The target was a ParE-like toxin domain-containing protein from Nitrospirillum amazonense.

Target sequence: MQSRATKGFWRLYRQLPRNIRKSAKRAYVMWKMDPQYAALHFKRLNTKEPMYSIRVGLHYRALGLFEGDTIYWFWIGTHADYDTLIR

Starting nanobody, numbered sequentially along the chain: QVQLVESGGGLVQVGGSLRLSCVVSGSFLSISDVGWYRQAPGKRREMVADITVMGRANYAGSVKGRFTISRDNAKKTSYLQMNNVKPEDTGVYYCRLDLDDDYWGQGTQVTVSS

The predicted pose of the binder on its target:
């Protein structure tokens, strides 16, 4: 499984607090080693497109779209914003 | 492969309206910022409008109030609604997908006649 991030993802990432940017890096490293690691909460969303969420620290989430053999990380933000986005 | 196809261009009278479409392959539209650009002969390509994944639109000053950008993720299509067109709106219109890189369509010609 290959991984890419959109320019939109990087714009959101750069706006994050420094400690959250570090948490995102740790989550990404762990995801690359073992996507099934339980603390990541890497899961398929109930959406028409094959979208996945991952936990970034306690209060943040990132979203990816699986297309071909690649996941495209396109969004990162607070859990509250995530709940509003997907509901 | 990311593919973008513009359509809807053509001849339009000054003051008239035209709607451009950009169809995007796969599910890439739903995760991408989309832009519309135009290029007149002898000029450089300029931004007209863009819209983020979250739906926030931004417009060049020369088209604000006259053009509207939108997206329909279900139809995998971005639209540029052009109202009250002026001669300076003449040019080739390109859509751009702001994904992991910049992806461009081949363009659609808009010609504004008096």
């Amino acid at each position: 499984m290959q991984s890419r991030a959109t320019k939109g993802f990087w714009r959101l990432y750069r706006q994050l607090p420094r400690n959250i940017r570090k948490s995102a890096k740790r989550a990404y490293v762990m995801w690359k080693m073992d996507p099934q690691y339980a603390a990541l909460h890497f899961k398929r969303l109930n959406t028409k497109e094959p979208m996945y969420s991952i936990r970034v620290g306690l209060h943040y989430r990132a979203l990816g779209l699986f297309e071909g053999d690649t996941i495209y990380w396109f969004w990162i933000g607070t859990h509250a914003d995530y709940d509003t986005l997907i509901r | 492969q990311v593919q973008l196809v513009e359509s809807g261009g053509g001849l339009v009278q000054v003051g008239g309206s035209l709607r451009l479409s950009c169809v995007v392959s796969g599910s890439f539209l739903s995760i991408s910022d989309v832009g519309w650009y135009r290029q007149a002969p002898g000029k450089r390509r300029e931004m007209v409008a863009d819209i983020t994944v979250m739906g926030r639109a931004n417009y060049a000053g020369s088209v604000k109030g006259r053009f509207t950008i939108s997206r329909d993720n279900a139809k995998k299509t971005s639209y540029l609604q052009m109202n009250n067109v002026k001669p300076e709106d003449t040019g080739v219109y390109y859509c751009r997908l702001d994904l992991d890189d910049d992806y461009w369509g081949q363009g659609t010609q808009v010609t504004v006649s008096s």

All structures and effects described here are model predictions, and none has been checked by experiment.

Once L99→E was in the binder's CDR3, predicted affinity was lower than for the starting design, which served as the reference. Leucine had packed against the target's Y72 and formed a backbone-to-backbone hydrogen bond with its K7. Glutamate lay against T6 and K7 and still bonded to the K7 backbone, but the main-chain pairing and the aromatic contact were gone. Binder D100 and D102 also lost their salt bridges, suggesting a disturbed loop for which new contacts from binder S27, M54 and D101 did not compensate.

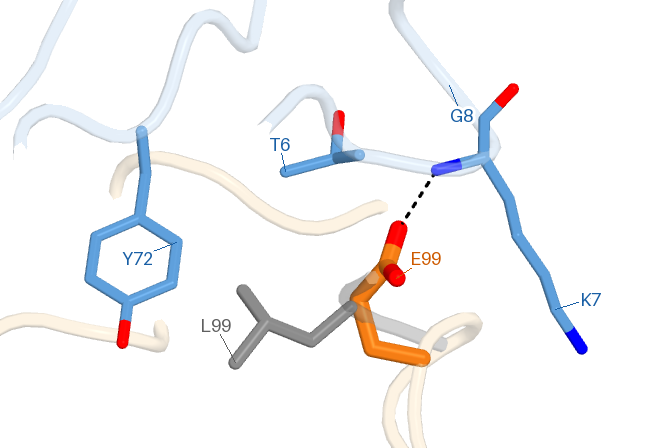
L99→E beside target T6, K7 and Y72, with the old side chain gray, the new one orange and target residues blue. Here and below, any dashes link polar atoms that lie close in one sampled model; the description keeps to bonds found in a majority of the models.

A mutant combining F28→N in CDR1 with D101→N in CDR3 was set against the reference, and its predicted binding was inferior. F28 had rested on the target's E67 and Y72, whereas asparagine turned to L65 and hydrogen-bonded to E49. Binder position 101 only grazed target K7 in either form. Removal of the aromatic ring was the likelier cause, although the two substitutions were not separated.

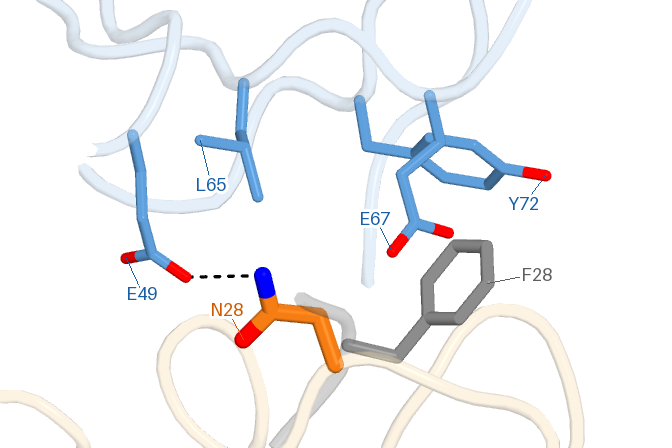
F28→N with target E49, L65, E67 and Y72.

As a result of D100→E in CDR3, predicted affinity was neither gained nor lost. Like aspartate, the longer glutamate packed against the target's R4 and formed a salt bridge with it. Binder L99 slipped off target Y72 without evident cost, and the reference was kept.

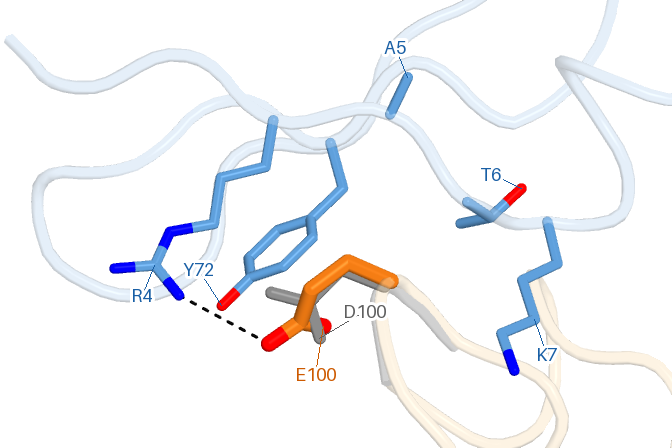
D100→E with target R4, K7 and Y72.

After I31→Y in CDR1, the modelled interface was plausibly far less stable. Isoleucine had sat against L65, Y72 and F74, a hydrophobic patch on the target's strands. The tyrosine mutant could not be placed reliably on the target, so its contacts were unknown. A long, rigid ring may have been unable to occupy a space suited to a compact, branched side chain.

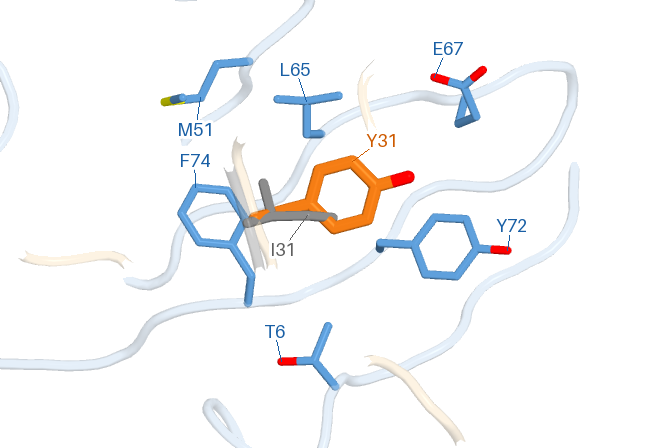
I31→Y with target L65, Y72 and F74.

D33→W, also in CDR1, counted as a loss for predicted binding. Aspartate had formed a salt bridge with R11 on a target helix, and tryptophan merely packed against that arginine. Aromatic rings can interact favorably with arginine, but here a small, oppositely charged partner appeared to serve better.

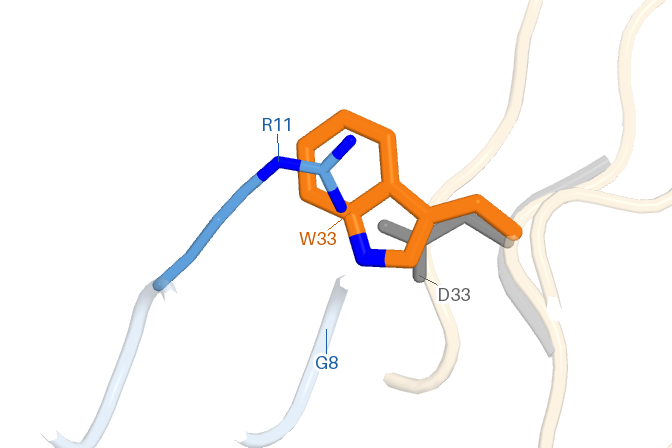
D33→W with target G8 and R11.

D98→N in CDR3 left predicted binding essentially unchanged, and the reference stood. The amide preserved aspartate's packing against the target's K7 but gave up its salt bridge with R11. Because binder D33 also paired with R11, the charge at position 98 may have been partly redundant.

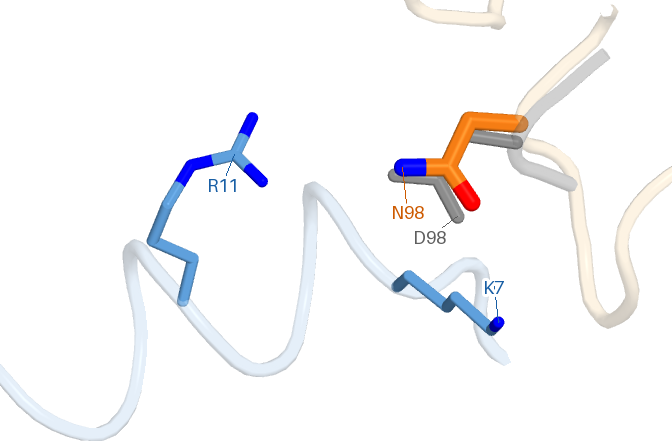
D98→N with target K7 and R11.

With S30→K in CDR1, predicted affinity stayed about the same. Serine had scarcely reached the target's E49 and M51, while lysine packed against both and formed a salt bridge with E49. The added contacts did not earn it a place in the reference, perhaps because ordering a flexible side chain and stripping water from its charge cost as much as the pairing returned.

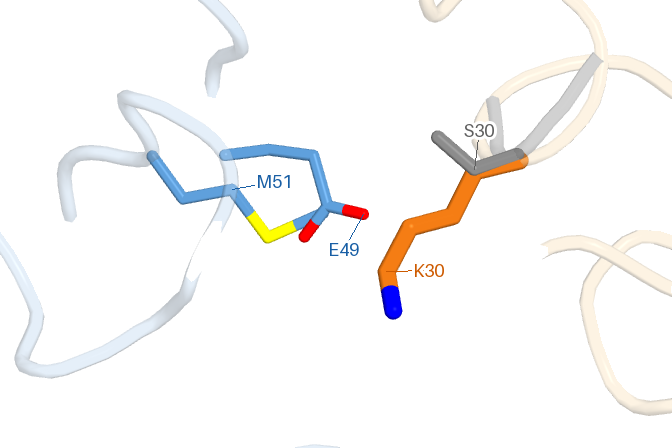
S30→K with target E49 and M51.

The mutant carrying S27→L and I31→N, both in CDR1, was compared with the reference, and its predicted binding was far inferior. S27 had lain against the target's L65, and I31 against L65, Y72 and F74. No dependable bound arrangement emerged for the mutant. A polar amide would be a poor match for the hydrophobic patch beneath position 31, although a contribution from L27 could not be excluded.

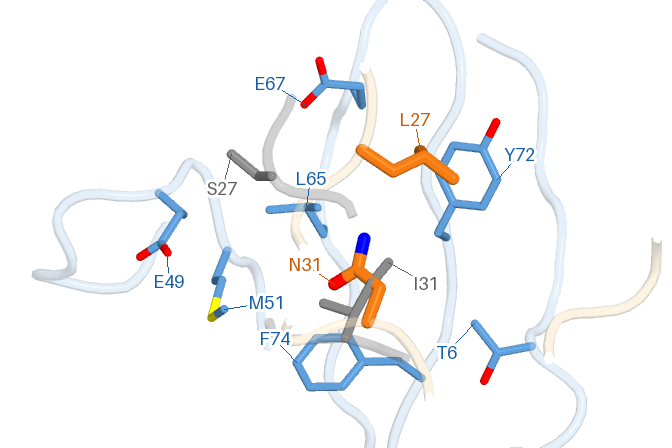
S27→L and I31→N, overlaid on the earlier design's pose, with target E49, L65, Y72 and F74.

As a result of S30→R, predicted affinity was gained, and this mutant became the reference. Arginine packed against the target's M51, which serine had only brushed. Elsewhere, binder S27 acquired a hydrogen bond to target E67, and binder M54 settled against target W75. Lysine had also reached M51 without benefit, so length and positive charge alone were not the explanation. Arginine's broad, flat guanidinium group may have helped seat the surrounding loops.

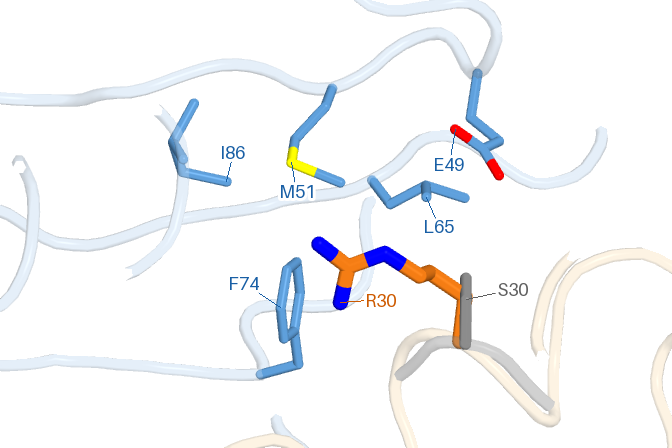
S30→R with target E49, M51 and F74.

With I31→R and D101→Q added to this new reference, the modelled interface was plausibly much less stable, and no convincing complex was obtained. Binder D101 had been at the margin, hardly meeting target K7, whereas I31 had covered the target's L65, Y72 and F74. Placing a charge against that patch was the more probable cause. Although this mutant did not isolate it, the result agreed with the earlier replacements of I31.

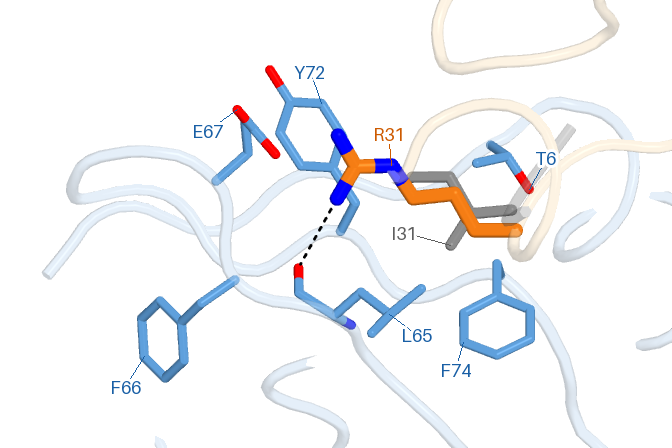
I31→R with target L65, Y72 and F74.

L99→W was a setback for predicted binding. Tryptophan kept leucine's contact with the target's Y72 and extended to R4 and T6, but the backbone-to-backbone hydrogen bond with K7 disappeared. Glutamate had lost the same bond, suggesting that the placement of the main chain mattered more here than the amount of surface the side chain covered.

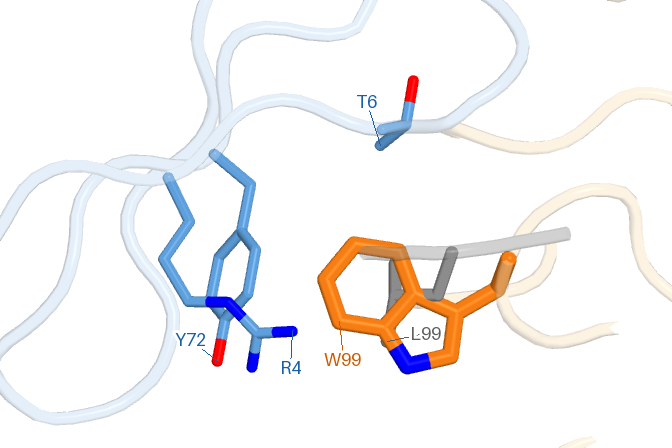
L99→W with target R4, T6 and Y72.

F28→K weakened predicted binding. Lysine formed a salt bridge with the target's E67 in place of phenylalanine's packing on E67 and Y72. Binder S27 also lost its hydrogen bonds to E67, and binder L99 left Y72. As with asparagine at this position, a polar interaction seemed an inadequate exchange for the ring and the packing around it.

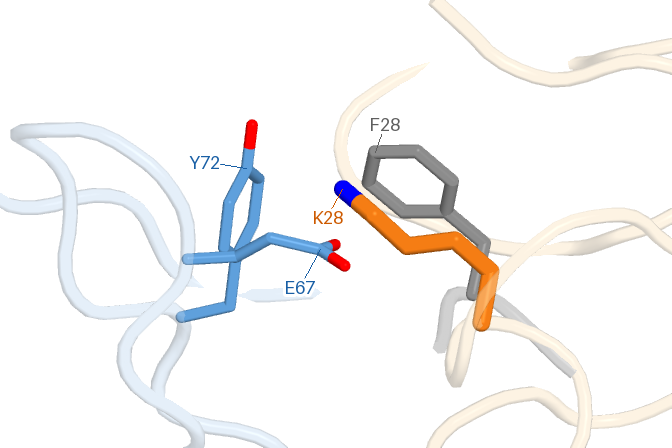
F28→K with target E67 and Y72.

Once F28→W and L99→N were both in the sequence, predicted affinity was lower. Tryptophan preserved the contacts with the target's E67 and Y72. Asparagine, however, lay only against target T6, having lost both the Y72 contact and the main-chain pairing with K7. That pointed toward position 99, but left open whether tryptophan alone would be tolerated at 28.

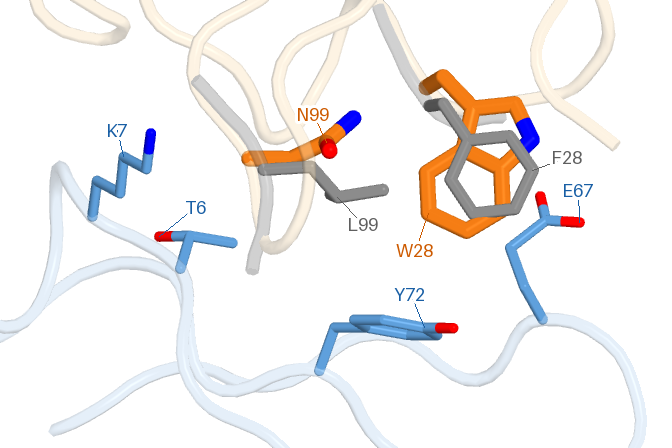
F28→W and L99→N with target T6, K7, E67 and Y72.

The CDR1 mutant G26→N was set against the reference and was predicted to bind less well. Asparagine packed against the target's E67, which glycine had barely approached, and binder L99 gained a contact with target T6. Meanwhile, the neighboring binder S27 lost its backbone and side-chain hydrogen bonds to E67. Adding a side chain appeared to have shifted this stretch of the loop.

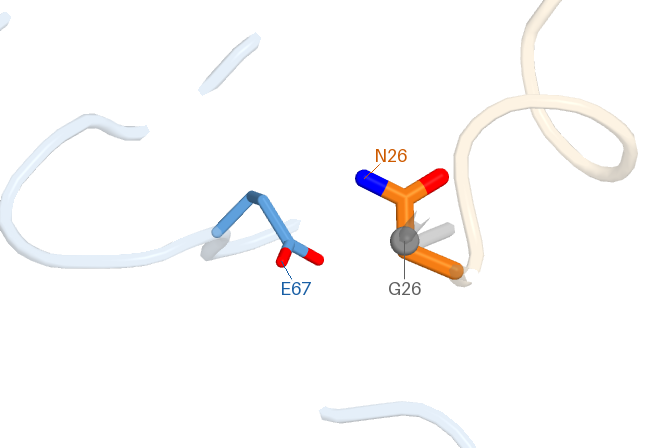
G26→N with target E67.

As a result of G26→Y, predicted affinity neither rose nor fell, and glycine was retained. Tyrosine also packed against the target's E67 and removed the same hydrogen bonds from binder S27. Their loss therefore could not by itself explain the asparagine result. The broader ring may have offered some compensation, but the contacts did not distinguish the two mutants.

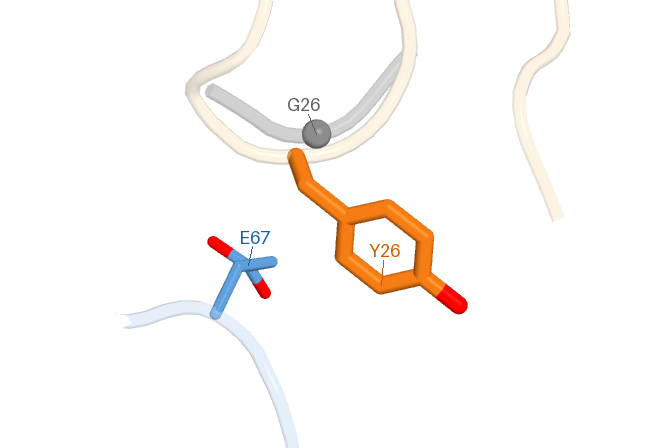
G26→Y with target E67.

After D100→W, the modelled interface was plausibly as stable as before, and the reference was unchanged. Tryptophan traded the salt bridge with the target's R4 for packing against R4 and Y72, while binder F28 lost contact with target E67 and binder L99 with Y72. Together with the glutamate mutant, this suggested that position 100 could engage R4 through either charge or an aromatic surface.

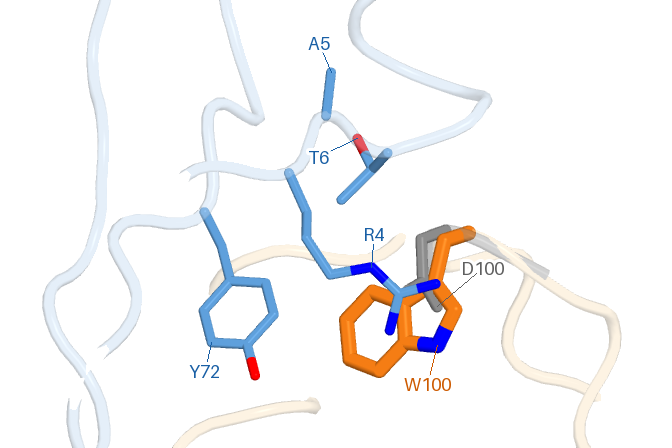
D100→W with target R4, T6 and Y72.

The pair S27→N and D98→E counted as a win for predicted binding and became the reference. Asparagine kept serine's packing on the target's L65 and its hydrogen bonds to E67, and also reached E49. Glutamate maintained the salt bridge with target R11 but no longer packed against K7. Wider contact from CDR1 or a better-placed carboxylate in CDR3 could each have helped, and neither substitution was tried alone.

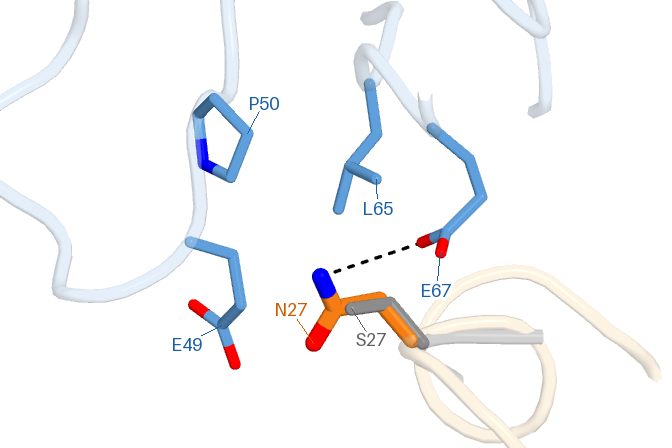
S27→N with target E49, L65 and E67.

N27→S together with V53→I in CDR2 left predicted binding about the same, so neither was carried forward. Serine retained the packing on the target's E49 and L65 and the backbone hydrogen bond to E67, but lacked the side-chain bond. Isoleucine reached target F74 and L85, where valine had no consistent contact in this reference. Binder R30 gained a hydrogen bond to the L85 backbone, while binder M54 left target W75. The substitutions may have offset each other, or both may have mattered little.

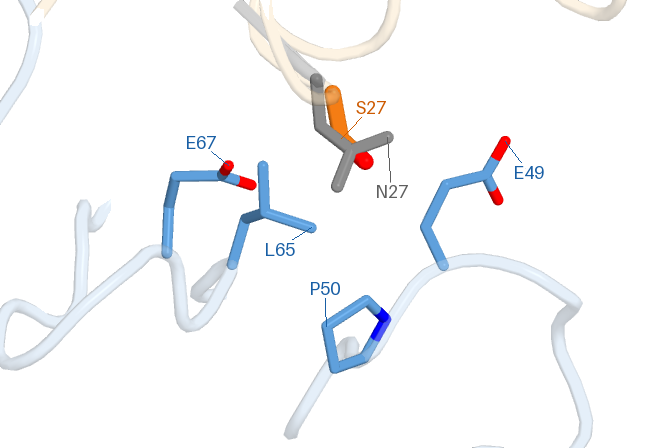
N27→S with target E49, L65 and E67.

The best design overall thus carried S27→N, S30→R and D98→E. It was predicted to bind far better than the starting nanobody, with moderate confidence in the modelled interface.

Final sequence: QVQLVESGGGLVQVGGSLRLSCVVSGNFLRISDVGWYRQAPGKRREMVADITVMGRANYAGSVKGRFTISRDNAKKTSYLQMNNVKPEDTGVYYCRLELDDDYWGQGTQVTVSS

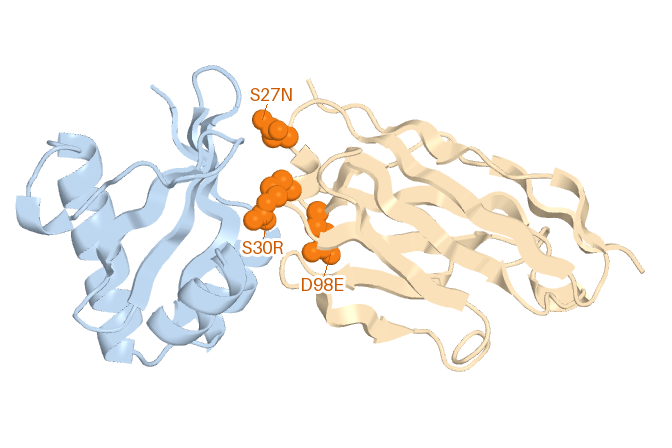
The final complex, with the target pale blue, the binder pale orange and the side chains that differ from the start as orange spheres.

The predictions favored a binder that covered the target's hydrophobic strands with closely fitting side chains. Isoleucine at binder position 31, against target L65, Y72 and F74, appeared the least replaceable, since every mutant with an aromatic, polar or charged residue there fared far worse. Phenylalanine was favored at 28, over target E67 and Y72, and leucine at 99, where every replacement broke the main-chain pairing with target K7. Binder M54 extended the nonpolar contact to target W75 and L85, although it was never varied.

Around this core, the predictions favored arginine at binder position 30, which in the final model packed on target M51 and formed a salt bridge with E49, and a small polar residue at 27 able to hydrogen-bond to target E67. The target's basic residues were met by acidic ones, with binder D33 and E98 facing R11, D100 facing R4 and D102 facing K7. Of those varied, D33 seemed the most worth preserving, while 98 and 100 tolerated loss of charge. Binder R96 remained close to the like charge of target K7, a possible liability that was not explored.

The changes to avoid, on these predictions, were polar or charged residues at binder positions 28, 31 and 99, large rings at 31, 33 and 99, and asparagine at 26. A new salt bridge or a larger contact surface was not enough in itself, especially when it displaced existing packing or backbone pairing.